Mutating a minibinder against a DUF192 protein

The target was a DUF192 domain-containing protein from Acidobacteriota.

Target sequence: MTPLLLSLLLAATGTPDGGTVVAKGKAFLAEVASNPREQARGLMFRDRLAPDRCMIFIYPEDGYHSIWMKNCRISLDVVWITADGTVVETADNVPPCSPMKGDDCPSYGGTVPARHFVEFPAGTLKRLGLKKGDRIGWNLRLADGTAVEGGAKVPAEGAKARPAKKRTRK

Starting binder sequence: RFEAVLAQMFRAFRQTIAEARPERSLRLLERGYRRYLALARRLRGVPGGARRLQKHYQVAMARLIEME

All structures here were modeled, and every binding effect is a prediction, not a measurement.

Engineered into the starting binder, p.Gln15Glu + p.Ser25Glu greatly tightened predicted binding. On helix 2, Ser25 had hydrogen-bonded to target Arg37; Glu25 made a salt bridge instead, pairing opposite charges. Binder Leu29 also gained contact with target Pro36, while position 15, on helix 1, had no stable partner before or after. The bridge was the likelier cause, though this mutant could not separate the mutations. It became the incumbent, the design to beat.

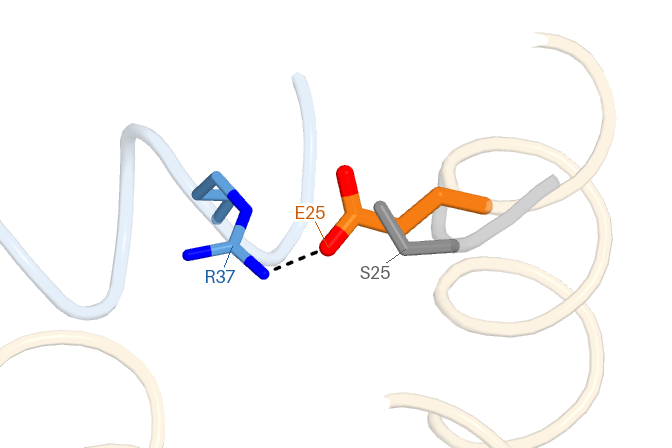
Close-up of p.Ser25Glu with target Arg37: old side chain gray, new one orange, target blue. The close-ups each come from a single predicted structure, whose polar contacts are dashed; some don't hold up in repeat predictions, and the text doesn't count them.

My read on p.Gln58Phe was probably no real difference in predicted affinity. On helix 3, Gln58 had hydrogen-bonded to the backbone of target Ser66 and leaned on target Trp68. Phenylalanine rested against both, perhaps offsetting the lost bond. The incumbent stayed.

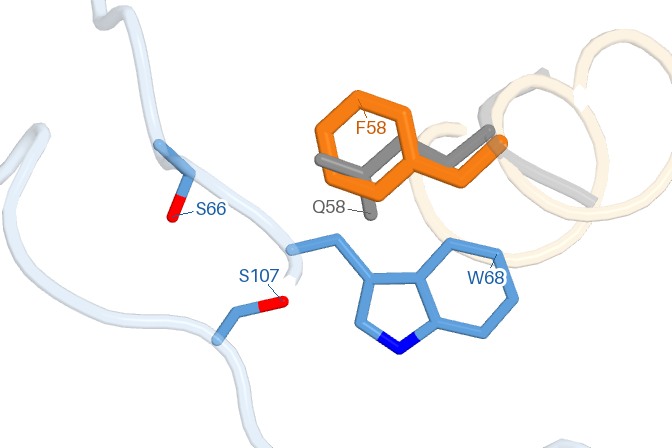
p.Gln58Phe with target Ser66, Trp68 and Ser107.

What p.Val59Ala did to modeled binding was leave it about the same. Valine, on helix 3, had nestled against target Trp68 and Asp103, which alanine only grazed. Its extra bulk seemed dispensable, but the mutation was not kept.

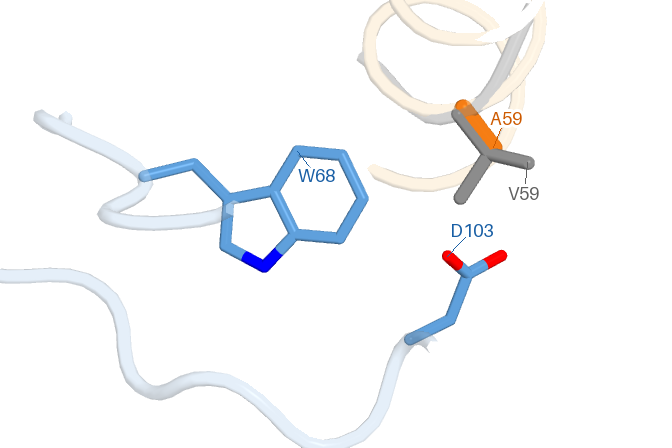
p.Val59Ala with target Trp68 and Asp103.

As for p.Ile65Gln, the mutant was predicted to bind far worse. Ile65, on helix 3, had sat against target Ala40, Arg41 and Met44. The mutant could not be placed reliably; presumably a polar amide suited that largely nonpolar contact poorly.

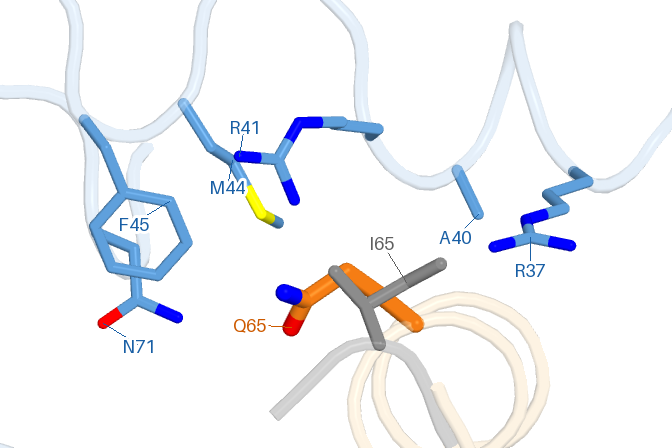
p.Ile65Gln with target residues including Ala40, Arg41 and Met44.

Built into the incumbent, p.Ala60Val loosened predicted binding. Neither residue at this helix 3 position touched the target consistently, so the contacts offered no explanation.

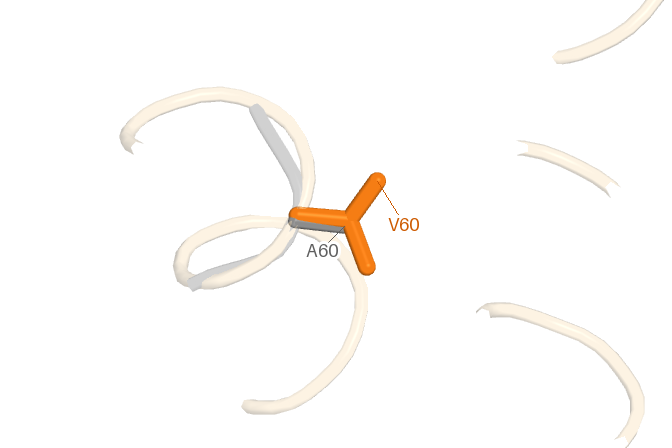
p.Ala60Val, with no target residue nearby.

I read p.Gln58Phe + p.Val59Ala as probably no real change in computed affinity. Phe58 lay against target Trp68, while Ala59 only brushed target Trp68 and Asp103. Binder Gln54 lost its hydrogen bond to the backbone of target Tyr64, apparently at little cost. Pairing these tolerated mutations did not displace the incumbent.

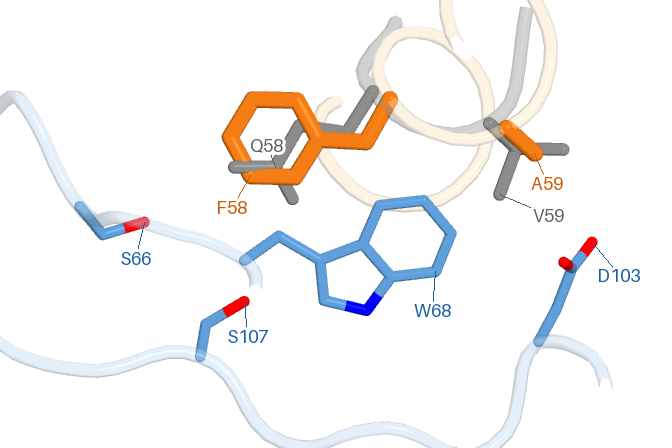
p.Gln58Phe + p.Val59Ala with target Ser66, Trp68, Asp103 and Ser107.

What p.Pro22Ser did to predicted binding was strengthen it. This loop position had no lasting target contact with either residue. Yet binder Arg1, Ala4 and Val5 now met target Tyr64, while binder Leu26 left target Asn35, and binder Leu29 and Glu30 left target Pro36. Proline restricts the backbone, so its removal may have let the helices settle differently. This mutant became the incumbent.

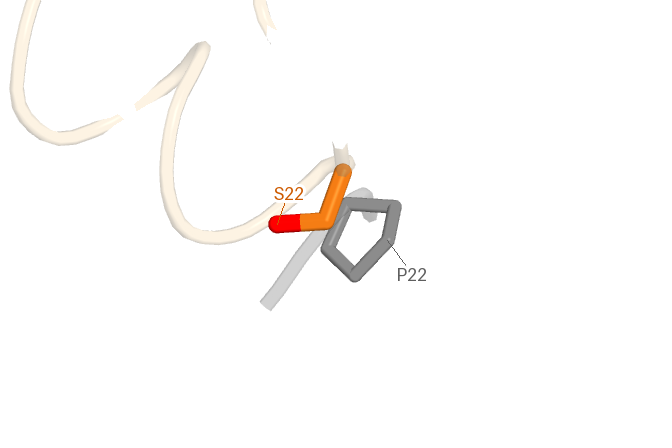
p.Pro22Ser, with the old binder overlaid on the new pose.

With p.Ile65Glu, the binder ended up far worse in predicted binding. Glutamate still touched target Arg41 and Met44, even forming a salt bridge with Arg41, but lost isoleucine's contact with target Ala40. Together with the glutamine result, this suggested a need for hydrophobic packing that a charge pair could not replace.

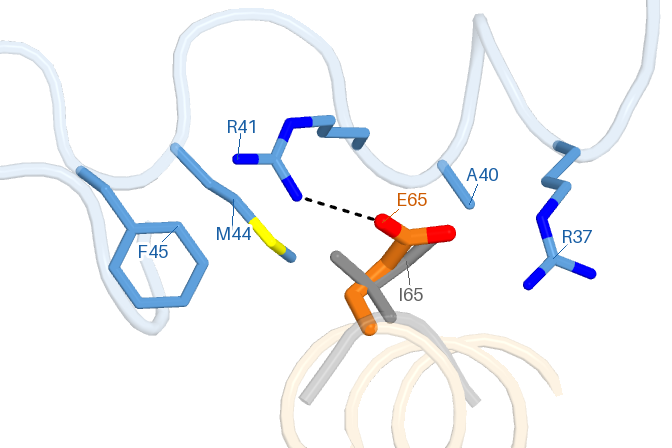
p.Ile65Glu with target residues including Ala40, Arg41 and Met44.

Engineered into the incumbent, p.Val59Met + p.Glu68Tyr sharply loosened modeled binding. Methionine kept valine's target partners, Trp68 and Asp103. At the binder's tail, Glu68 had formed salt bridges with target Arg37 and Arg41, whereas tyrosine merely lay against Arg37. Losing those bridges was a plausible cause, but methionine's share was unknown.

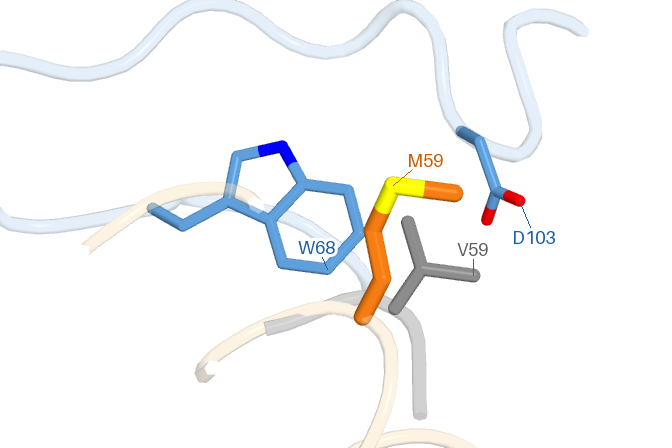
p.Val59Met with target Trp68 and Asp103.

My read on the reversion p.Glu25Ser was probably a large loss in predicted affinity. The salt bridge to target Arg37 vanished, serine found no stable partner, and binder Arg1, Ala4 and Val5 left target Tyr64. This mutant isolated Glu25's contribution and suggested that its bridge helped hold the wider interface in place.

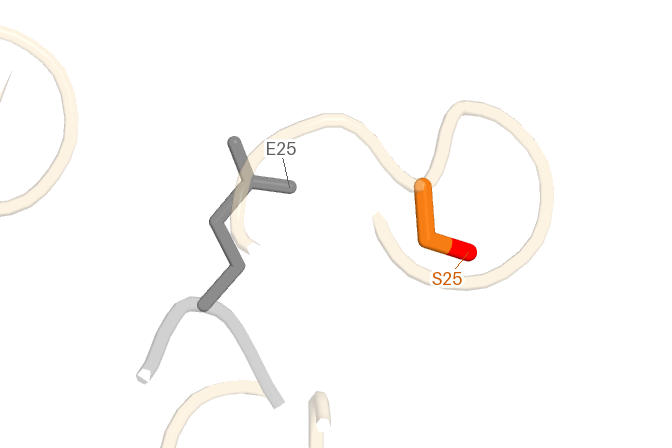
p.Glu25Ser, with the old binder overlaid on the new pose.

What p.Arg11Asn + p.Val59Gly did to computed binding was weaken it severely. Arg11, on helix 1, had formed a salt bridge with target Glu61, and Val59 had touched target Trp68 and Asp103. No trustworthy pose emerged. Glycine may have destabilized helix 3, but neither mutation could be blamed alone.

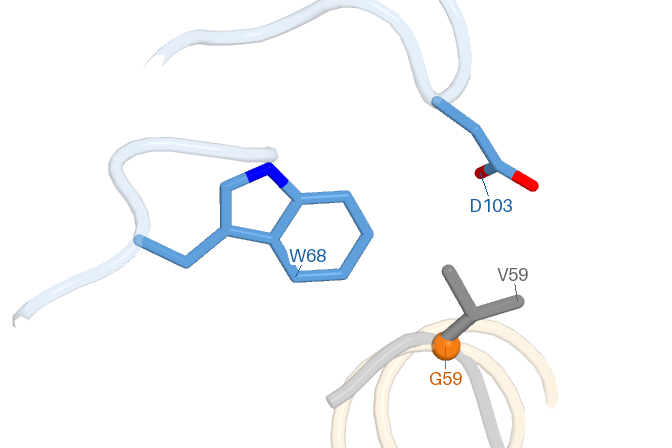
p.Val59Gly with target Trp68 and Asp103.

As for p.Arg1Asp, predicted binding ended up far worse. The binder's N-terminal arginine had lain against target Tyr64; aspartate held no contact. Binder Ala4 and Val5 also left that tyrosine, and binder Gln8 lost its hydrogen bond to the tyrosine's backbone. A short acid probably could not cover the ring as a long arginine did.

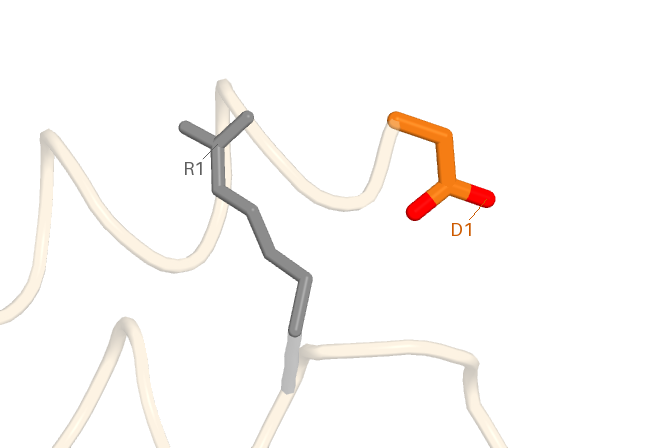
p.Arg1Asp, with the old binder overlaid on the new pose.

Introduced into the incumbent, p.Arg11Met roughly preserved predicted binding. Methionine gave up the salt bridge to target Glu61 without finding another partner, suggesting that this bridge contributed little. The incumbent remained.

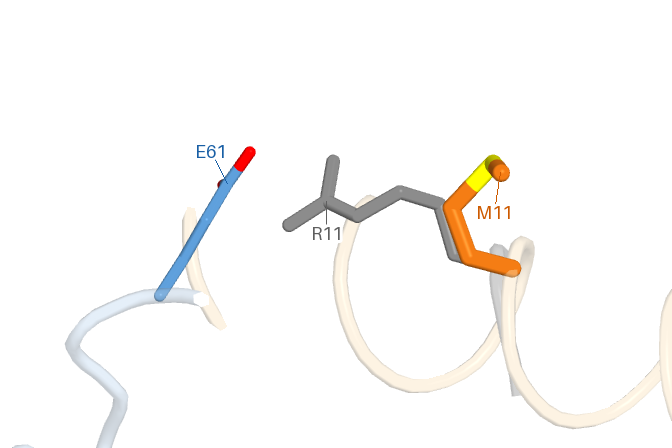
p.Arg11Met with target Glu61.

I read p.Arg21Glu as probably no real difference in modeled affinity. The binder's loop residue Arg21 had touched target Arg37 while sitting near the positive charges of target Arg37 and Arg41. Glutamate removed that apparent repulsion and kept the contact, so charge seemed secondary here. It was not carried forward.

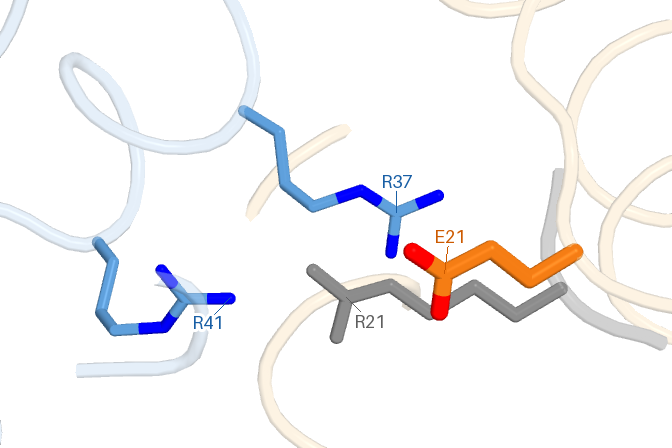
p.Arg21Glu with target Arg37 and Arg41.

What p.Arg21Glu + p.Gln58His did to predicted binding was leave it essentially unchanged. Glu21 again touched target Arg37. His58 kept glutamine's contacts with target Trp68 and the Ser66 backbone, and added a hydrogen bond to Ser66. That bond brought no evident benefit, and the incumbent stood.

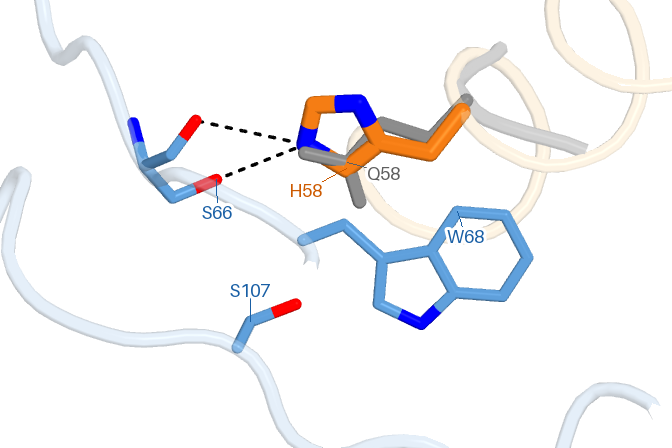
p.Gln58His with target Ser66, Trp68 and Ser107.

With p.Glu15Gln + p.Glu25Ser, the binder was expected to bind far worse. In the incumbent, Glu15 rested on target Pro36 and Glu25 paired with target Arg37. Both contacts disappeared and the pose shifted. Since reverting position 25 alone had already cost heavily, Glu15's own value stayed unresolved.

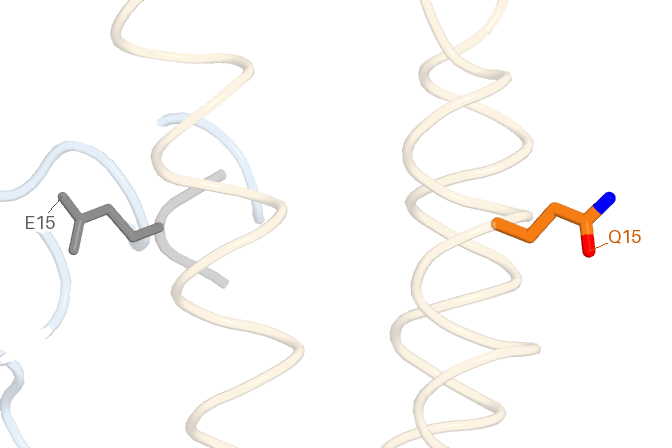
p.Glu15Gln, with the old binder overlaid on the new pose.

Placed in the incumbent, p.Arg21Gly greatly loosened predicted binding. Glycine lost the contact with target Arg37, the binder moved, and its N-terminal residues left target Tyor64. Because glutamate had been tolerated, the position probably needed a side chain to cover Arg37, or a backbone less flexible than glycine's.

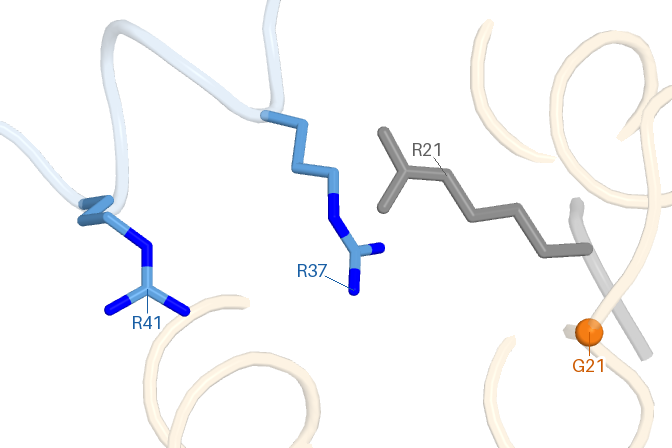
p.Arg21Gly with target Arg37 and Arg41.

My read on p.Glu19Arg + p.Met61Arg was probably a large loss in computed affinity. Glu19, on helix 1, had only skimmed target Arg37, while Met61, on helix 3, had covered target Pro36 and Ala40. The mutant had no reliable placement. Added positive charge near Arg37 or lost nonpolar packing could have been responsible; neither mutation was tested alone.

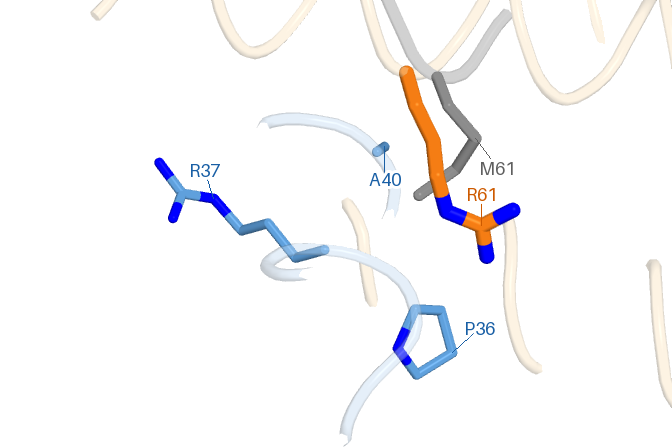
p.Met61Arg with target Pro36, Arg37 and Ala40.

The best design carried p.Gln15Glu + p.Pro22Ser + p.Ser25Glu and was predicted to bind far better than the start, with a confidently modeled interface.

Final binder sequence: RFEAVLAQMFRAFRETIAEARSERELRLLERGYRRYLALARRLRGVPGGARRLQKHYQVAMARLIEME

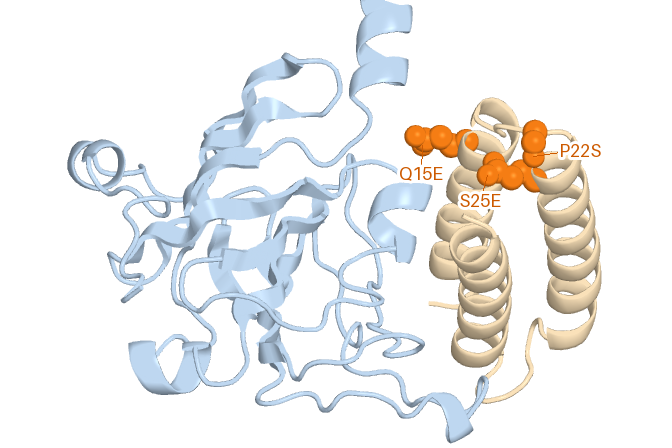
The final complex, with the target pale blue, the binder pale orange and the mutated side chains as orange spheres.

The predictions favored acidic side chains facing target Arg37 and Arg41: clearly binder Glu25, and less certainly Glu68. They favored hydrophobic residues over the neighboring target surface of Pro36, Ala40 and Met44: binder Ile65 above all, and probably Met61. They also favored covering target Tyr64 with binder Arg1, Ala4 and Val5, an arrangement that appeared with serine in place of proline at 22 and was lost with glycine at 21.

Around target Trp68 there was latitude, with glutamine, phenylalanine or histidine at binder position 58 and valine or alanine at 59 faring alike. The binder changes to avoid, on these predictions, were polar residues at 65, serine at 25, aspartate at 1, glycine at 21 and, less severely, valine at 60.